A phenylalanine on one strand of the target, a putative pyran ring cyclase or exporter from Streptomyces (an ActVI-3 homologue, possibly a single domain of it), lay among five side chains of the starting nanobody. The nanobody's framework and CDR3 shared this strand, and CDR3 also reached the neighbouring loops. All structures and effects on binding below are estimates from computational modelling, and none was measured.

Target sequence: MKKKSAAGIAAALSISAATAMLSVASPANATGPGTSTSSTVGYVCQSRYDGAWFPINGYSRGFTTTAPAQVGKGVAFNVSFDPAPILAVGDYNKELTDIEVAYKVSPEARVLGYKLVGGSNLGTARFHVERRGAEFVVTSPDTLPGGVEFDLPTLVVVRAPSTAGTVTTAPGGSSFENRSFGWNRLHPANNQWDPFQCYANPATPVVFSTTNVA

Starting nanobody: QVQLVESGGGLVQAGGSLRLSCAASGRTSSYDYMGWFRQAPGKERESVAAITRKDGSTHYADSVKGRFTISRDNSKNTVYLQMNSLKPEDTAVYYCAAYRIVNGGEVRFNVYWGQGTQVTVSS

Folding the sequences together gives this model.
Amino acid sequence: MKKKSAAGIAAALSISAATAMLSVASPANATGPGTSTSSTVGYVCQSRYDGAWFPINGYSRGFTTTAPAQVGKGVAFNVSFDPAPILAVGDYNKELTDIEVAYKVSPEARVLGYKLVGGSNLGTARFHVERRGAEFVVTSPDTLPGGVEFDLPTLVVVRAPSTAGTVTTAPGGSSFENRSFGWNRLHPANNQWDPFQCYANPATPVVFSTTNVA
Amino acid sequence: QVQLVESGGGLVQAGGSLRLSCAASGRTSSYDYMGWFRQAPGKERESVAAITRKDGSTHYADSVKGRFTISRDNSKNTVYLQMNSLKPEDTAVYYCAAYRIVNGGEVRFNVYWGQGTQVTVSS
């Protein structure tokens, strides 16, 4: 496999989706465009209501991940994670806050940078990325209305592989204390804020993307 | 709306038995589960047992497995909690709940509570 790269500095991208800093490297010339894969993550969830915890079974979320199937050693590449739109049914969710979605990248490639792009129907809510070890948590403390479909920003992570092998991505999170997905919800029936907390079900593991490094 | 009416609480000696009942009225399409929760003084309300409306699948807290049985009578929209081998630590207010749980990508979560019935287990 022929290595083609324009060497450059990929800036670490902690800037909001309104500002993008791109690496000066030319697009990596892995042959062909990146591959998009649709995944469904099944979660183990719980939520609180009137002072009691309730298991929430059967909750799942869709994700579209775009990454090259193959790259050469030393060729930087992007992985993008695009969560499916969310409709939190308004009869059960008046407002949401503290939304979070966690992503995990395998250690075989270095992280050169990351950014958020896009999103819709987010009103004035501002999303950012928090690092949690090897995980990226897309989150906002801001309030979103229930009953309106919204689309979270896409997370883009820039990877730099140095050795041949496999580079993978997966849902982040592992417990209700280290969540994969969740929010706080204002319930219209009792006017109380309570958490909705999820972690990816370990019985049904999901790989978002696999990139083979030649 | 769903209304829940509990009965069957009371005072019983350790090792004894009680049967709680909870009759539901209103829109049965508003919930997927019925179950029992309990709250001892100074503690959070905790799940005891639940049964699904659709297929009758059951769930129990570890502390009551083998001693408590949840069952239902669909003709009366009623669930029962048979409590055997009662211990003083089972003393609590027991609440019936009817609640909906999400399937798929929608979060549909709502709870209807009964008024509570006192269970006291003396030594």

Residues are numbered sequentially along each chain, without an antibody numbering scheme. Each design was made from the best one so far, the incumbent, and compared with it.

## Design 1: Val111→Tyr

Binder Val111, in CDR3, rested against target Tyr49 and Phe54. The predicted interface with Val111→Tyr was much worse than that of the incumbent. No reliable binding arrangement emerged, perhaps because a phenol ring was too large for the space beside the two aromatic residues. The change was discarded.

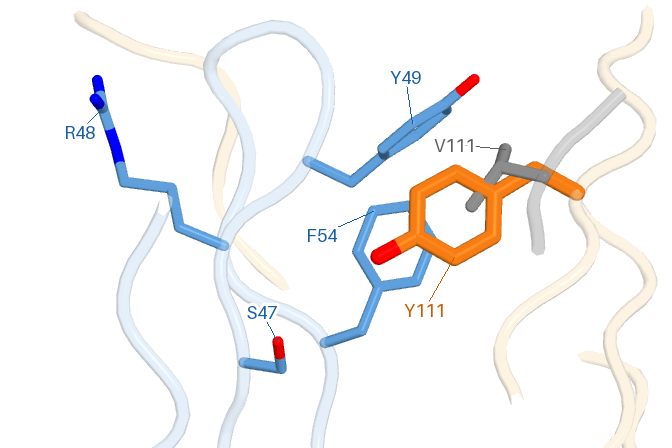
Val111→Tyr near target Tyr49 and Phe54, with the old side chain in gray, the new one in orange and target residues in blue. Only one of the repeated predictions is pictured each time, with dashes for its possible hydrogen bonds; the text goes by what most predictions agree on, which may be fewer bonds.

## Design 2: Gly105→Arg

Binder Gly105, in CDR3, hydrogen-bonded through its backbone to target Arg61. The predicted outcome of Gly105→Arg was a gain of affinity. Arginine kept that bond and added no contact, so the contacts did not explain the gain. This design became the incumbent.

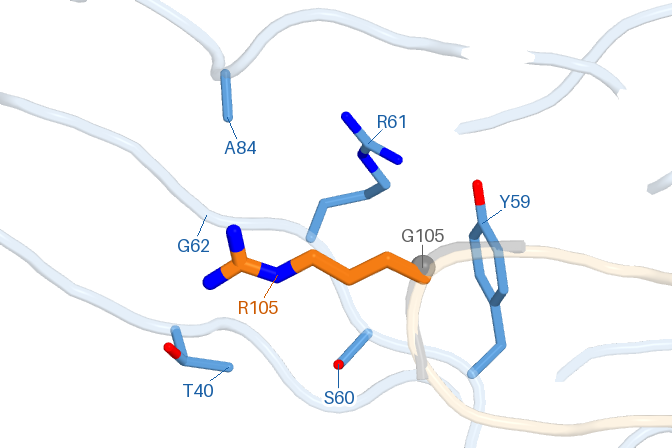
Gly105→Arg near target Tyr59, Ser60 and Arg61.

## Design 3: Val111→Tyr

The change at binder Val111, still against target Tyr49 and Phe54, was repeated with Arg105 present. With tyrosine introduced, the computed affinity fell sharply. The binder again could not be placed reliably, consistent with limited room at this position, and valine stayed.

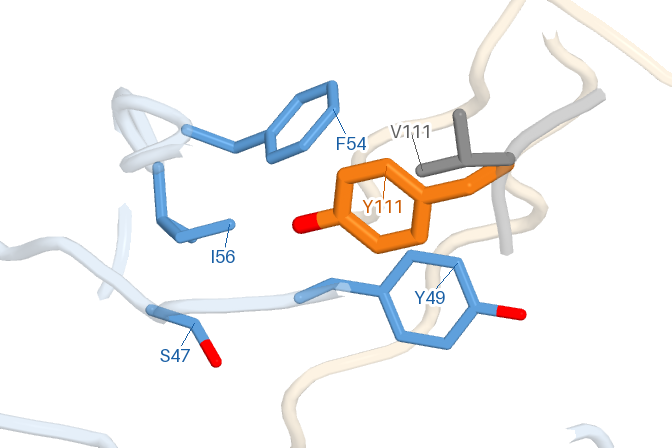
Val111→Tyr near target Tyr49, Phe54 and Ile56.

## Design 4: Arg105→Leu

Binder Arg105 held target Arg61 by a backbone hydrogen bond. The modelled interface with Arg105→Leu was worse than the incumbent's. Leucine retained the bond, but binder Gly104 lost its backbone pairing with target Ser60. A branched, nonpolar side chain may have suited this part of the loop less than a long, charged one. Arginine was kept.

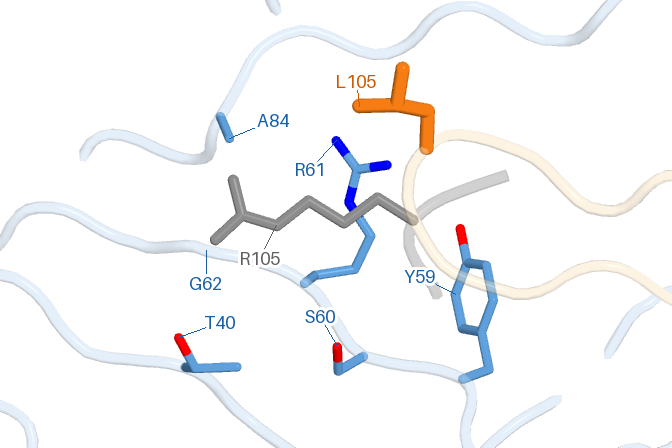
Arg105→Leu near target Ser60 and Arg61.

## Design 5: Asn103→Tyr

Binder Asn103, in CDR3, only grazed target Asn57 and Gly58. For Asn103→Tyr, the prediction was a loss of affinity. The tyrosine found no stable contact, suggesting that a small polar residue fitted better beside this target loop. The incumbent stood.

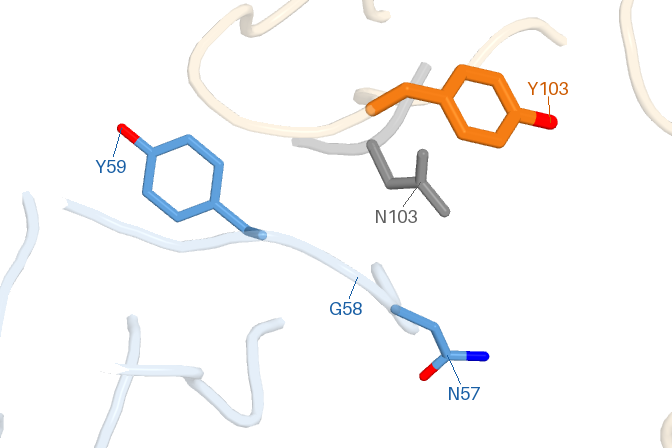
Asn103→Tyr near target Asn57, Gly58 and Tyr59.

## Design 6: Glu106→Trp

Binder Glu106, in CDR3, lay against target Val89. With Glu106→Trp introduced, the predicted affinity fell. Tryptophan covered both Leu87 and Val89 of the target, and binder Arg105 gained a salt bridge to target Glu149, although binder Gly104 lost its bond to target Ser60. These contacts gave no clear reason for the decline, and the change was dropped.

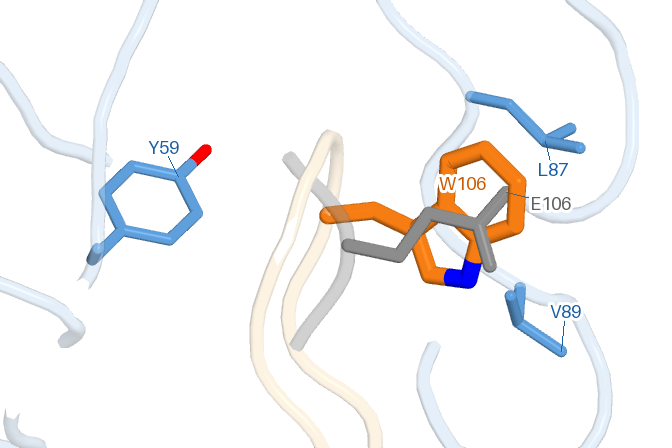
Glu106→Trp near target Leu87 and Val89.

## Design 7: Arg108→Gly

Binder Arg108, in CDR3, leaned on target Val89 and Tyr92. The predicted interface with Arg108→Gly was much better than that of the incumbent, which it replaced.

Glycine merely brushed target Tyr92 and Asn93, but contacts shifted elsewhere. Binder His59 (CDR2) met target Pro55, binder Tyr99 hydrogen-bonded to that proline's backbone, and binder Ile101 reached target Tyr59. Binder Gly104, Arg105 and Val107 gave up contacts with target Ser60, Arg61 and Phe196, respectively. Removing a bulky side chain and freeing the backbone probably let CDR3 settle differently.

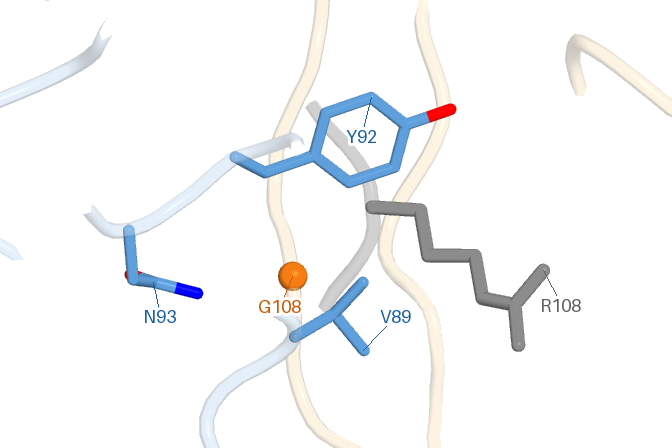
Arg108→Gly near target Val89, Tyr92 and Asn93.

## Design 8: Tyr33→Phe and Arg105→Gly

In the new incumbent, binder Tyr33 (CDR1) lay against target Ile56 and hydrogen-bonded to the backbone of Asn57. Binder Arg105 now touched target Pro85, paired with the backbone of Leu87 and formed a salt bridge with Glu149. The predicted outcome of the two changes was a large loss of affinity.

Neither new residue held a stable contact, and binder Tyr99 and Ile101 lost some of theirs. The missing hydroxyl and the missing charge were both plausible causes and could not be separated. Neither change was kept.

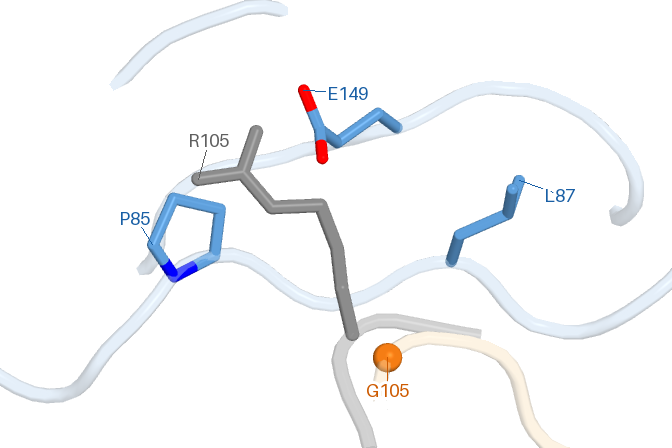
Arg105→Gly near target Pro85, Leu87 and Glu149.

## Design 9: Tyr33→Gly and Asn103→Gly

Binder Tyr33 engaged target Ile56 and Asn57, while binder Asn103 now lay on target Tyr59 and hydrogen-bonded to the backbones of Gly58 and Ser60. With both glycines introduced, the computed affinity fell steeply. Gly33 had no lasting contact and Gly103 scarcely reached target Tyr59. Stripping two hydrogen-bonding side chains from the same target loop probably accounted for the loss, in unknown shares. The pair was rejected.

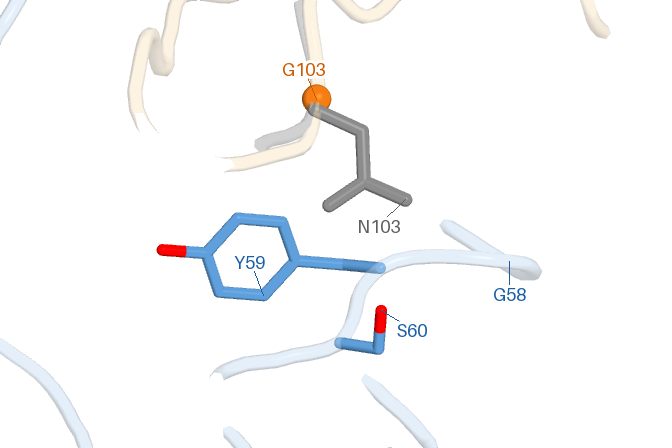
Asn103→Gly near target Gly58, Tyr59 and Ser60.

## Design 10: Tyr33→Leu and Gly108→Ser

Binder Tyr33, at target Ile56 and Asn57, was changed together with Gly108, which lightly touched target Tyr92 and Asn93. The modelled interface was much worse than the incumbent's. Ser108 rested on target Tyr92, but Leu33 made no stable contact and the binder shifted on the target. Either the loss of the aromatic ring and its hydroxyl or a less flexible CDR3 could have been responsible. Both changes were discarded.

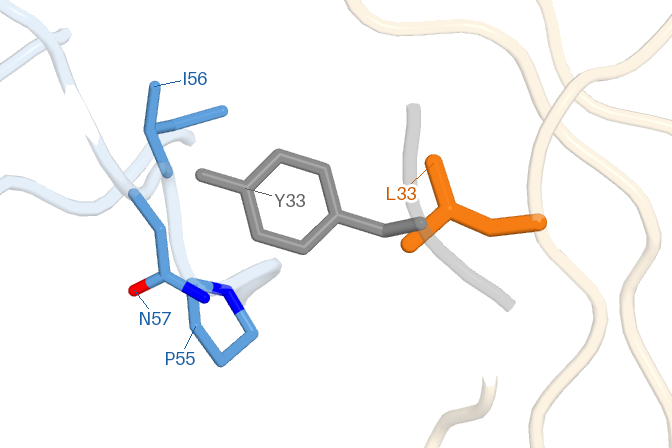
Tyr33→Leu near target Pro55, Ile56 and Asn57.

## Design 11: Arg105→Lys

Binder Arg105 contacted target Pro85, Leu87 and Glu149. For Arg105→Lys, the prediction was essentially no change in affinity. Lysine no longer touched Pro85 but preserved the backbone pairing with Leu87 and the salt bridge to Glu149, suggesting that either long cationic side chain would serve. The incumbent kept arginine.

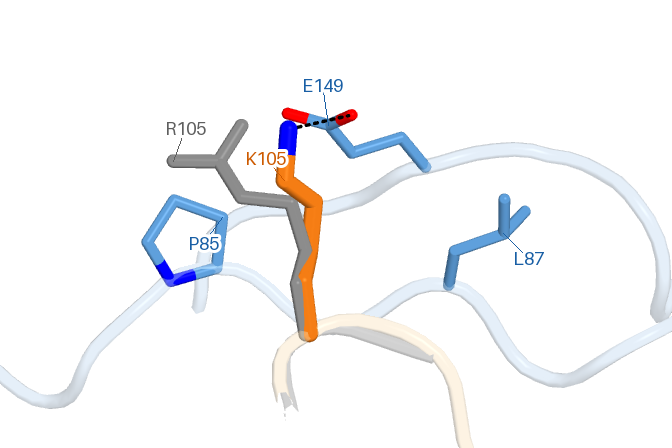
Arg105→Lys near target Pro85, Leu87 and Glu149.

## Design 12: Tyr33→Trp

Binder Tyr33, with its contacts to target Ile56 and Asn57, was changed alone. With Tyr33→Trp introduced, the predicted affinity held about steady. Tryptophan lay against target Asn57 without the hydrogen bond, and binder Arg100 gained contact with target Tyr92, while binder Tyr99 and Ile101 lost contacts. A large ring that still reached the target loop may have been sufficient, so the hydrogen bond appeared replaceable. Tyrosine was retained.

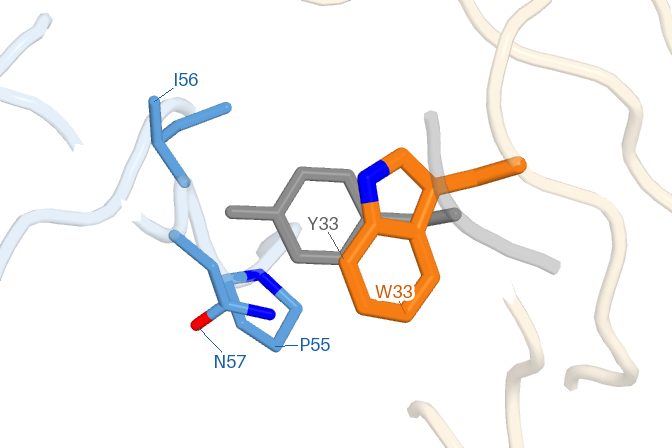
Tyr33→Trp near target Pro55, Ile56 and Asn57.

## Design 13: Phe109→Val

Binder Phe109, in CDR3, sat among target Ser47, Tyr49, Phe54 and Ile56, with a backbone hydrogen bond to His187. The predicted interface with Phe109→Val was much worse than that of the incumbent. Valine kept the bond and the two aromatic neighbours but fell short of target Ser47 and Ile56. Binder Tyr33, His59 and Tyr99 also lost contacts, and a few gains elsewhere did not compensate. The smaller side chain probably underfilled a largely hydrophobic pocket, and phenylalanine stayed.

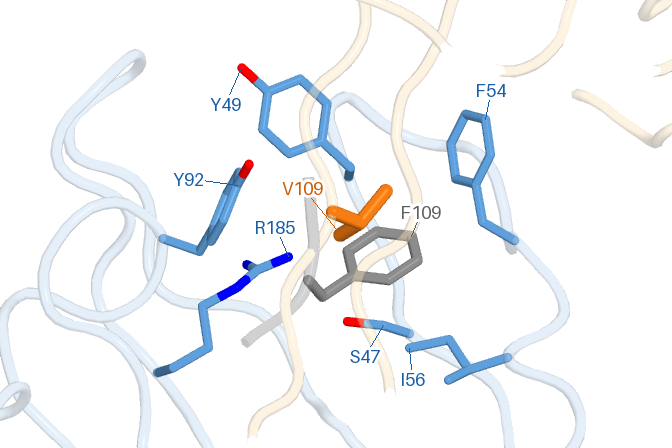
Phe109→Val near target Ser47, Tyr49, Phe54 and Ile56.

## Design 14: Tyr99→Glu and Gly108→Arg

Binder Tyr99, in CDR3, covered target Phe54 and Pro55 and hydrogen-bonded to the proline's backbone, while binder Gly108 skimmed target Tyr92 and Asn93. The predicted outcome of the pair was a large loss of affinity. No dependable complex was obtained. Restoring arginine undid an earlier gain, and glutamate probably suited the nonpolar surface poorly, although its effect was not isolated. Neither change was carried forward.

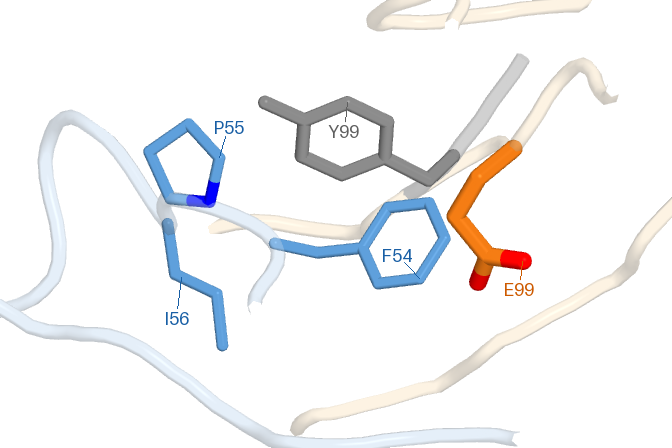
Tyr99→Glu near target Phe54, Pro55 and Ile56.

## Design 15: Ile101→Val and Val102→Leu

In CDR3, binder Ile101 touched target Ile56, Tyr59 and Phe196, and binder Val102 touched target Tyr92. With both changes introduced, the computed affinity rose. Val101 kept only Ile56, whereas Leu102 spanned target Val89 and Tyr92. Binder Arg100 gained target Tyr92, binder Val107 exchanged target Tyr59 for Ile86 and Ala88, and binder Arg105 left target Pro85. The pair may have seated CDR3 better against the target loop from Ile86 to Tyr92, though neither change could be credited alone. Both were kept.

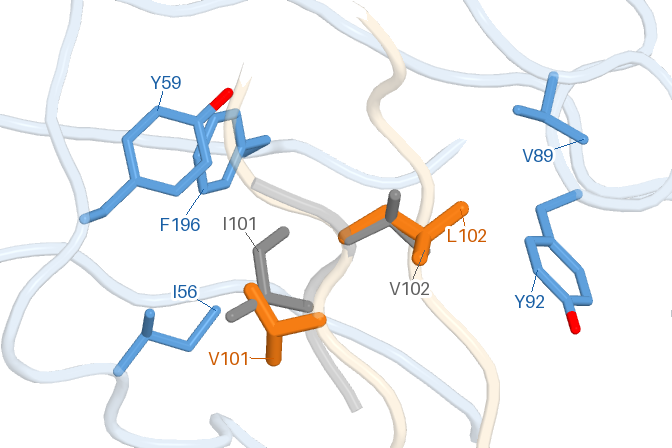
Ile101→Val and Val102→Leu near target Ile56, Tyr59, Val89, Tyr92 and Phe196.

## Final design and preferences of the site

Design 15 was the best overall and carried Ile101→Val, Val102→Leu, Gly105→Arg and Arg108→Gly. Its interface was modelled with confidence and was predicted to be much better than the starting one.

Final nanobody: QVQLVESGGGLVQAGGSLRLSCAASGRTSSYDYMGWFRQAPGKERESVAAITRKDGSTHYADSVKGRFTISRDNSKNTVYLQMNSLKPEDTAVYYCAAYRVLNGREVGFNVYWGQGTQVTVSS

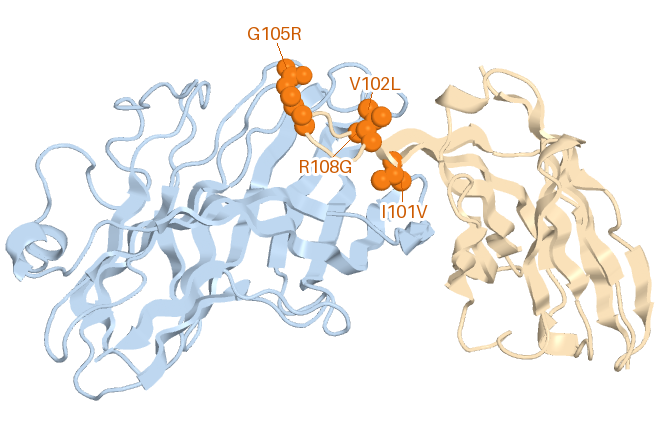
The final complex, with the target in pale blue, the binder in pale orange and the side chains that differ from the start as orange spheres.

The predictions favored hydrophobic coverage of target Tyr49, Phe54, Pro55 and Ile56, supplied by a pocket-filling phenylalanine at binder position 109, a compact valine at 111 and a tyrosine at 99. Framework Phe37 and Trp113 also lay on target Phe54, and framework Glu44 formed a salt bridge with target Arg48, but none of the three was varied.

Along the target loop from Asn57 to Ser60, the predictions favored tyrosine or tryptophan at binder position 33 and a small hydrogen-bonding residue, asparagine, at 103. Near the target loop from Ile86 to Asn93, they favored glycine at binder position 108, the pairing of Val101 with Leu102, and arginine or lysine at 105 facing target Glu149. Binder Arg105 and Val107 also paired with the backbone of that loop.

The predictions disfavored tyrosine at binder position 103 or 111, tryptophan at 106, leucine at 105, arginine at 108 and valine at 109. Phenylalanine, leucine or glycine at 33 and glutamate at 99 also appeared in much poorer designs, but only alongside a second change.